# Fitting a minibinder to a YlbF family regulator

How do you cover a greasy surface without stranding the polar groups scattered through it? This helical site on a YlbF family regulator from Peptostreptococcaceae mixes leucines, methionines and tyrosines with side chains that need water or a hydrogen-bonding partner.

Target sequence: MSVYDTATKLASEIRSSKEYKDFVNNMKEIKSDENNEYLLREYKKTGYNLQYATMNNKKMDKKSIKKMEEIQNKIRHNEKIYNYLLAEEKFNIMMDSINKIIAQAIKEDYK

Starting 64-residue binder: MKKMTIEDLIELVEEATEEYKDAVRRVRERLGPGSEEAIEIIAELKEEYNQKVRSLMLKYIRSN

The two are predicted to dock like this:
């Protein structure tokens, strides 16, 4: 059994997981409505802008803060987008755990 | 449940950002600039940092 055969099995198990299935199903719900796609893009953009500002030791201006609050409020009242964000988070946590298992096994020989 | 303000969110992201910057600095000091190993470790730190920020933003939505 090759390492490539094992990787293929892992990919199959990821696709069969509840985390992956929930993420894909919620993504399909978002893609069926361009208003929801637009709001999701704007939400992710506000997160990126906050990260960018803090990374560069800059303060967000009042206009940007107001925009972020407005988008966050719209997301809070939009069940489909909120459920997508929850599903995305659970899937990302699972993938992070898998990647850490692989990375940890490799790193054991760097000491 | 206490309401998380937008200022609370910004402060938490600032804290996560400083922790990320400190971790990157320590990796570069230990392994040297340009190290392939350092580059890989820093990529992992960046993803953890990105995930932390996403979690904080979602926490803000849930608290309000």
């Amino acid at each position: 059994m090759s390492v490539y055969d094992t990787a293929t099995k892992l990919a199959s198990e990821i696709r069969s997981s509840k985390e992956y299935k929930d993420f894909v199903n919620n993504m399909k719900e978002i893609k069926s409505d361009e208003n929801n796609e637009y709001l999701l893009r704007e939400y992710k953009k506000t997160g990126y802008n906050l990260q960018y500002a803090t990374m560069n030791n800059k303060k967000m201006d009042k206009k940007s803060i107001k925009k972020m609050e407005e988008i966050q409020n719209k997301i809070r009242h939009n069940e489909k987008i909120y459920n997508y964000l929850l599903a995305e988070e659970k899937f990302n946590i699972m993938m992070d755990s898998i990647n850490k298992i692989i990375a940890q096994a490799i790193k054991e020989d760097y000491k | 449940m206490k309401k998380m303000t937008i200022e609370d969110l910004i402060e938490l992201v600032e804290e996560a950002t400083e922790e990320y910057k400190d971790a990157v600095r320590r990796v570069r000091e230990r392994l040297g600039p340009g190290s392939e190993e350092a580059i890989e470790i820093i990529a992992e730190l960046k993803e953890e940092y990105n995930q932390k920020v996403r979690s904080l933003m979602l926490k803000y939505i849930r608290s309000n």

Every structure and change in binding here comes from prediction, not experiment. Each mutant carries substitutions in the binder and is compared with the parent, the best design so far.

## Glutamate 44 to leucine, methionine 57 to tyrosine

What do a leucine and a ring do for helix 2? The mutant scores level with the parent, which stays. Binder Tyr57 keeps target Tyr43 and Gly47, adds Met68 and hydrogen-bonds to Thr46, while position 44 loses its salt bridge to target Lys107. Gains and losses may cancel.

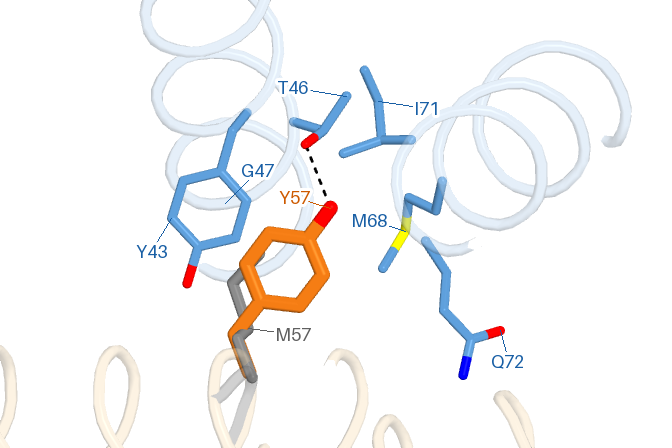
Methionine 57 to tyrosine near target Tyr43, Thr46 and Met68, with the old side chain gray, the new orange and the target's residues blue. Each close-up shows one of several predicted models, with close polar atoms joined by dashes; the text follows the consensus of the predictions, so the two can differ.

## Lysine 21 to methionine, glutamate 44 to leucine

Suppose each helix gives up a charge? Predicted binding is essentially unchanged, and neither substitution is kept. Position 21 loses hydrogen bonds to target Asn57 and the Met55 backbone, and the bridge to target Lys107 goes again. These polar links appear dispensable.

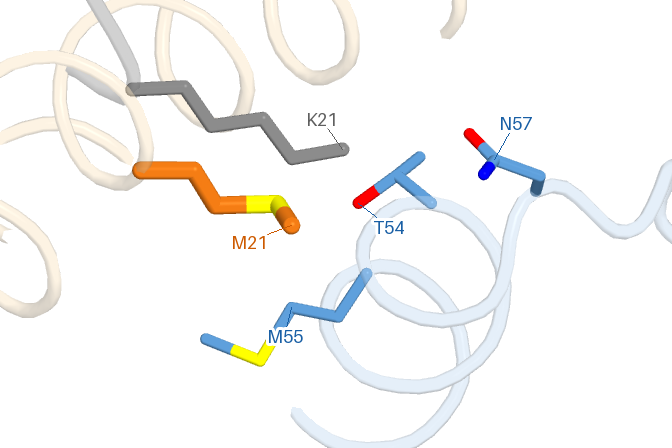
Lysine 21 to methionine beside target Met55 and Asn57.

## Leucine 9 to histidine, tyrosine 20 to leucine

How does helix 1 take this pair? The modelled interface deteriorates sharply. Binder Tyr20 rested against target Met55, which leucine only grazes, while histidine brings polarity near target Leu50. Either could weaken hydrophobic packing.

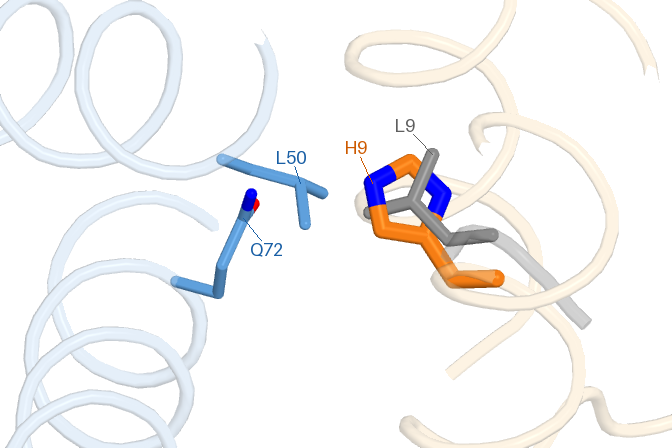
Leucine 9 to histidine near target Leu50 and Gln72.

## Glutamate 48 to alanine, glutamine 51 to glutamate

What if a negative charge moves one turn along helix 2? The mutant scores about the same, so the parent stands. It loses a salt bridge to target Lys100 and places binder Glu51 near the like-charged target Asp96. Both look unfavorable, so the contacts leave this tolerance unexplained.

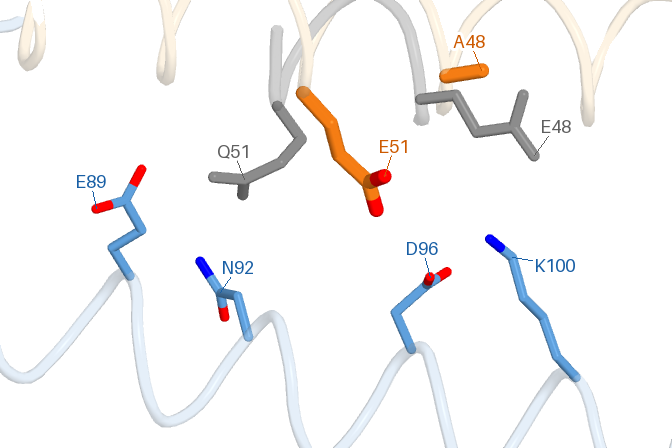
Glutamate 48 to alanine and glutamine 51 to glutamate, with target Asp96 and Lys100.

## Glutamate 44 to serine, leucine 58 to alanine

What comes of shrinking two side chains on helix 2? This mutant is predicted to bind more weakly. Binder Leu58 nestles among target Tyr82, Leu85, Leu86 and Glu89, largely beyond alanine's reach. Since removing binder Glu44 was tolerated earlier, the missing leucine is the likelier cause.

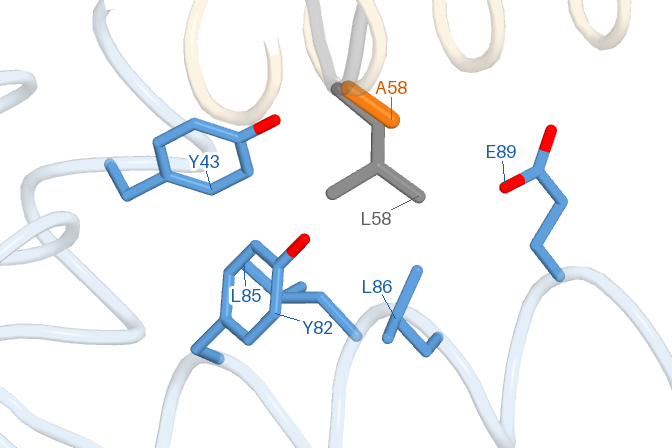
Leucine 58 to alanine facing target Tyr82, Leu85 and Leu86.

## Arginine 54 to lysine, leucine 58 to glutamate

And a lysine and a glutamate, one turn apart? The mutant scores far below the parent. Binder Arg54 had little contact to lose, but position 58 exchanges its packing for a negative charge near target Glu88 and Glu89. Repulsion probably compounds the loss.

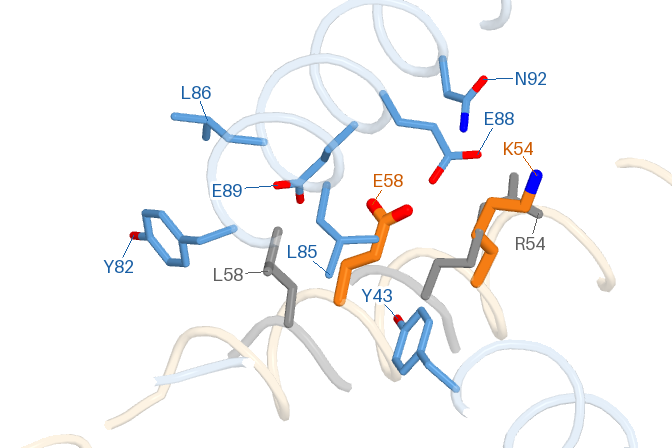
Arginine 54 to lysine and leucine 58 to glutamate, with target Glu88, Glu89 and Asn92.

## Isoleucine 6 to valine, tyrosine 20 to valine, lysine 21 to glutamate

How do two valines and a charge reversal affect helix 1? The design is predicted to bind worse. Binder Val6 no longer reaches target Met68, and positions 20 and 21 all but release target Met55. Thinner packing at either end could be responsible.

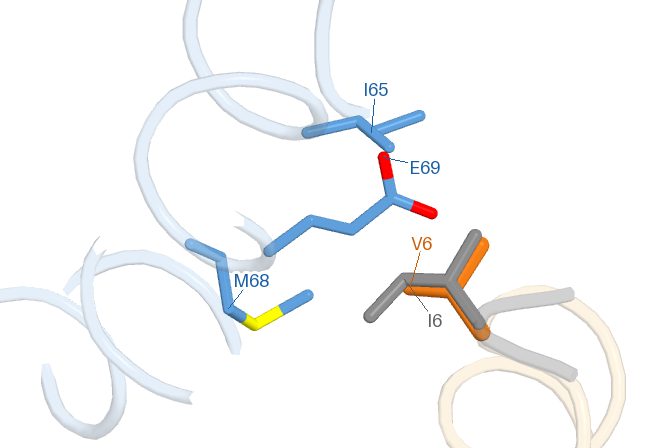
Isoleucine 6 to valine against target Ile65, Met68 and Glu69.

## Valine 13 to leucine, asparagine 64 to leucine

What about leucines in helix 1 and at the tail? The modelled interface deteriorates greatly. Binder Leu13 keeps target Leu50 but loses Thr54, as does the hydrogen bond from binder Thr17. The tail swaps a backbone hydrogen bond to target Arg76 for packing. Extra bulk at 13 may unseat the helix.

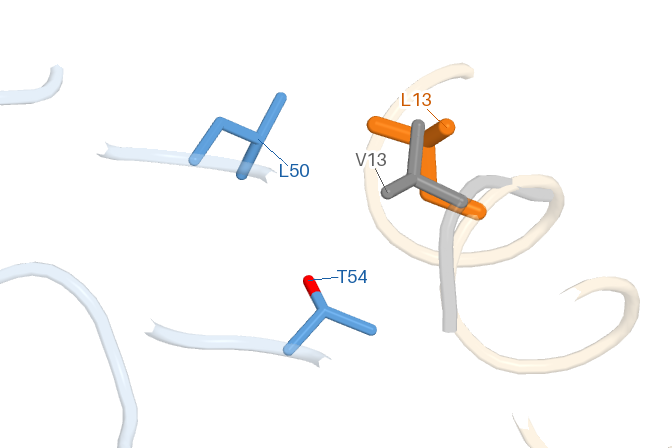
Valine 13 to leucine beside target Leu50 and Thr54.

## Glutamate 37 to leucine, tyrosine 49 to leucine

And two leucines on helix 2? Predicted binding holds steady, and the parent remains. Position 37 leaves target Tyr110, and position 49 now merely brushes target Gln51 and Met55. Binder Lys46 picks up contact with that methionine, perhaps compensating.

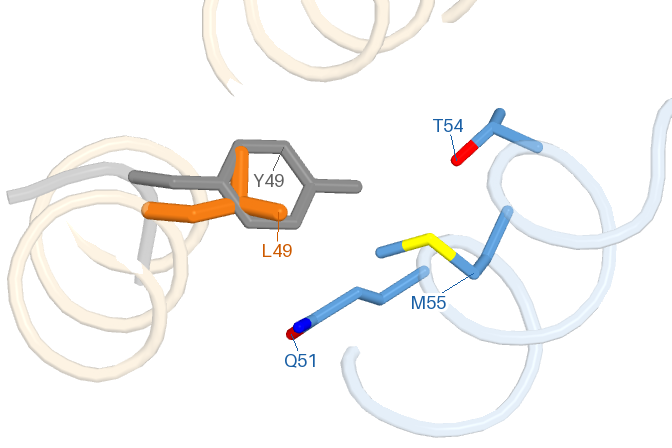
Tyrosine 49 to leucine near target Gln51 and Met55.

## Tyrosine 49 to tryptophan, asparagine 50 to aspartate

What does a larger ring beside an acid do on helix 2? The mutant is predicted to bind more tightly and becomes the parent. The partners are unchanged: binder Trp49 lies against target Gln51 and Met55, and binder Asp50 hydrogen-bonds to that glutamine. Broader coverage or a stronger hydrogen bond could explain the gain.

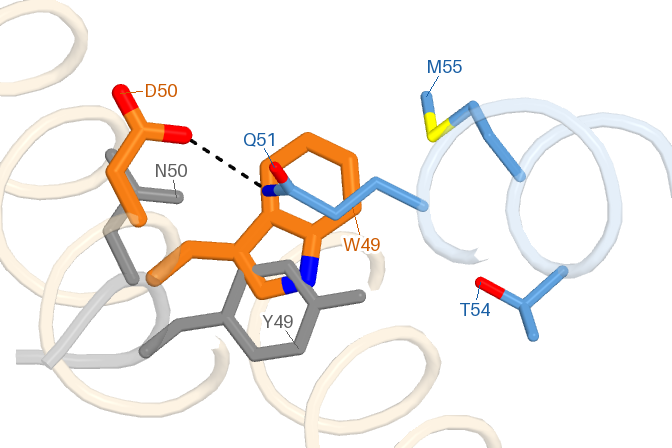
Tyrosine 49 to tryptophan and asparagine 50 to aspartate, with target Gln51 and Met55.

## Leucine 9 to phenylalanine, valine 13 to leucine

How does added bulk fare on helix 1? The mutant scores below the parent. Binder Phe9 gains packing against target Leu50 and Met68, but neighboring positions lose contacts with target Thr54, Ile65 and Glu69. Larger side chains may be nudging the helix away.

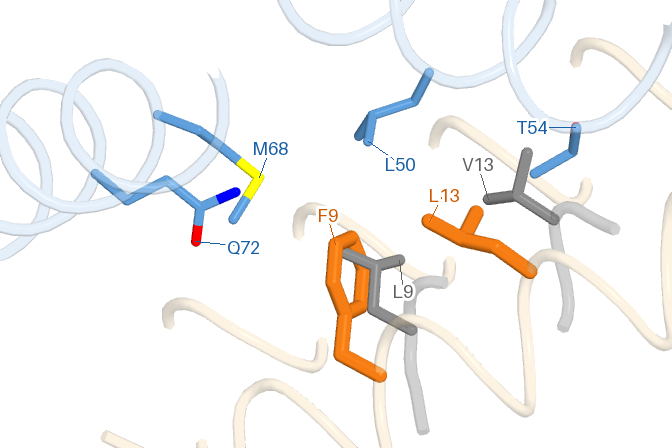
Leucine 9 to phenylalanine and valine 13 to leucine, with target Leu50 and Met68.

## Isoleucine 6 to lysine, tryptophan 49 to leucine, tyrosine 60 to histidine

What follows from adding a charge and replacing two large aromatics? Predicted binding weakens. Binder Lys6 forms a salt bridge with target Glu69 but abandons Met68, and binder Leu49 scarcely reaches target Gln51 and Met55. Binder His60 hydrogen-bonds to target Gln72, yet the new polar links apparently cannot repay the lost packing.

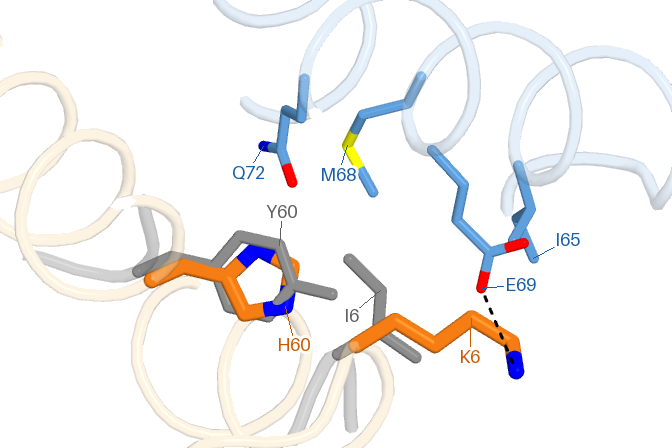
Isoleucine 6 to lysine and tyrosine 60 to histidine, with target Met68, Glu69 and Gln72.

## Isoleucine 6 to phenylalanine, valine 13 to methionine, leucine 58 to alanine

Suppose helix 1 gains bulk while helix 2 sheds it? The modelled interface deteriorates. Binder Phe6 and Met13 keep most of the old contacts, but alanine again leaves target Leu85 and Leu86 behind. That loss is a plausible cause, though not isolated here.

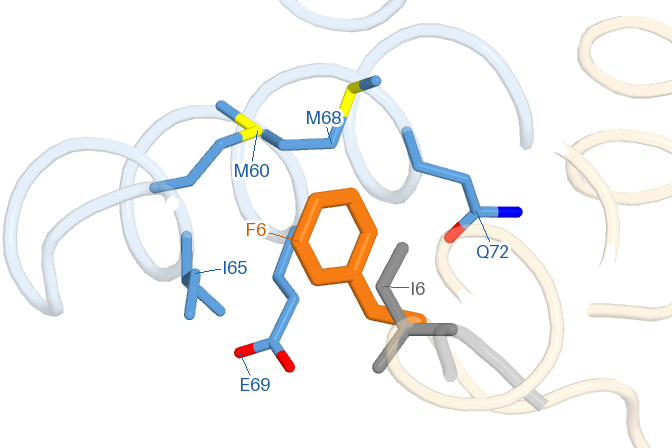
Isoleucine 6 to phenylalanine among target Ile65, Met68 and Glu69.

## Glutamate 18 to tyrosine, valine 53 to isoleucine, methionine 57 to valine

What of a ring on helix 1 and two hydrophobic swaps on helix 2? The mutant is predicted to bind far worse. Binder Tyr18 finds no lasting partner, and binder Ile53 retains target Gln51. Position 57 keeps target Tyr43 but loses Gly47, suggesting that valine is too short to fill the space over the glycine.

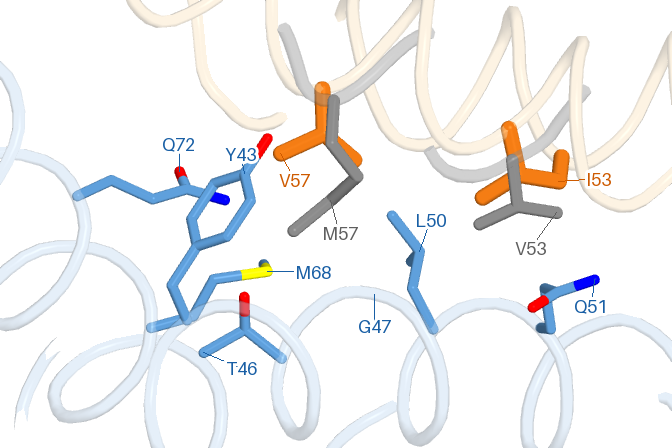
Valine 53 to isoleucine and methionine 57 to valine, with target Tyr43, Gly47 and Gln51.

## Lysine 21 to glycine, leucine 58 to tyrosine, arginine 62 to glutamine

What if two positive charges go and a ring arrives? The design scores below the parent. Binder Tyr58 still meets target Leu85 and Leu86 but loses Glu89, and binder Gln62 only skims target Tyr82. Glycine gives up target Met55 and Asn57 and may loosen helix 1. Any of these could contribute.

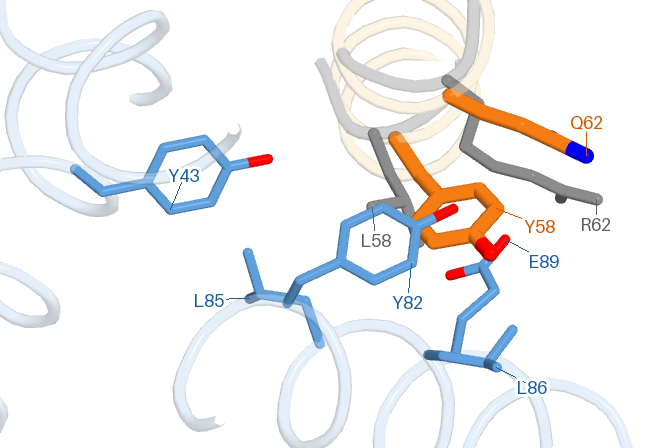
Leucine 58 to tyrosine and arginine 62 to glutamine, with target Tyr82, Leu85 and Leu86.

## Glutamate 14 to alanine, asparagine 64 to glutamine

How about trimming a side chain on helix 1 and lengthening the tail's amide? The modelled interface improves, and both substitutions are carried forward. Binder Ala14 still touches target Thr54, binder Gln64 lies against target Arg76 in place of a backbone hydrogen bond, and binder Met57 now reaches target Leu50. The fit may be closer, though neither substitution can be credited alone.

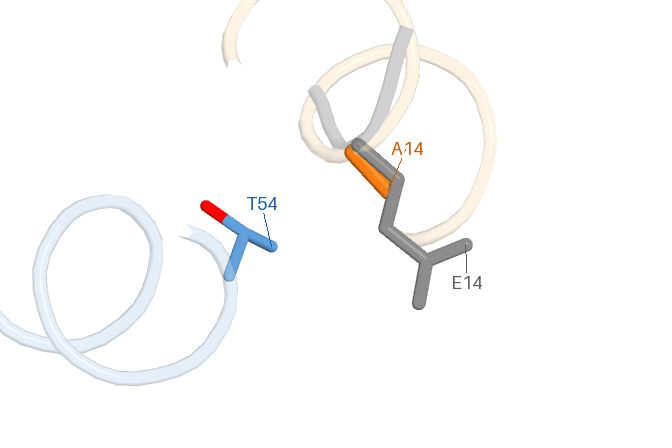
Glutamate 14 to alanine beside target Thr54.

## Glutamate 48 to serine, arginine 54 to glutamine, tyrosine 60 to arginine

What do three polar replacements do along helix 2? The mutant is predicted to bind better and becomes the parent. Binder Gln54 gains a hydrogen bond to target Lys44, and binder Arg60 hydrogen-bonds to target Gln72, where tyrosine simply packed. These bonds may account for the gain, since position 48 has no stable contact before or after.

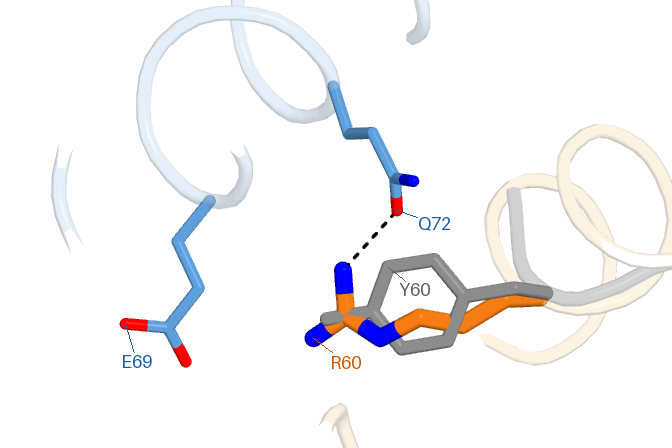
Tyrosine 60 to arginine near target Glu69 and Gln72.

## Tyrosine 20 to phenylalanine, valine 53 to alanine, methionine 57 to glutamine

What happens with two trimmed side chains and a new amide? The mutant is predicted to bind more weakly. Positions 20 and 53 keep their partners, but binder Gln57 loses target Gly47 and Leu50, holding only Tyr43. A polar amide probably suits this patch less than methionine does.

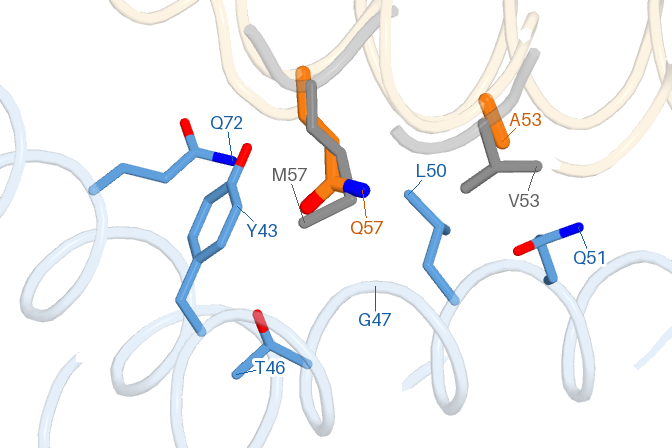
Valine 53 to alanine and methionine 57 to glutamine, with target Tyr43, Gly47, Leu50 and Gln51.

## What does this target want from a binder?

The best design carries Ala14, Ser48, Trp49, Asp50, Gln54, Arg60 and Gln64. It scores far above the starting binder, with a confidently predicted interface.

Final sequence: MKKMTIEDLIELVAEATEEYKDAVRRVRERLGPGSEEAIEIIAELKESWDQKVQSLMLKRIRSQ

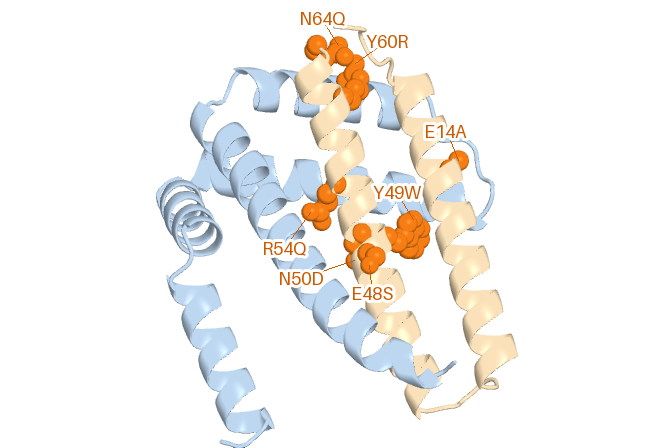
The final complex, with the target pale blue, the binder pale orange and side chains that differ from the start as orange spheres.

Because substitutions always came in groups, preferences at single positions are inferences. On helix 2, the predictions favor leucine at 58 against target Leu85 and Leu86, and a long, largely nonpolar side chain at 57 that reaches target Gly47. Binder Ile61 extends this packing. On helix 1, they favor isoleucine at 6, compact valine at 13 and tyrosine at 20, facing target Met68, Leu50 and Met55 respectively.

Around that core, the predictions favor binder Trp49 with Asp50 at target Gln51, binder Ala14 together with Gln64, and hydrogen-bonding side chains at 54 and 60 for target Lys44 and Gln72. The outlying salt bridges from 44 and 48 appear optional. The changes they disfavor are shrinking or charging 58, making 57 short or strongly polar, enlarging 13, and giving up hydrophobic packing to gain a salt bridge.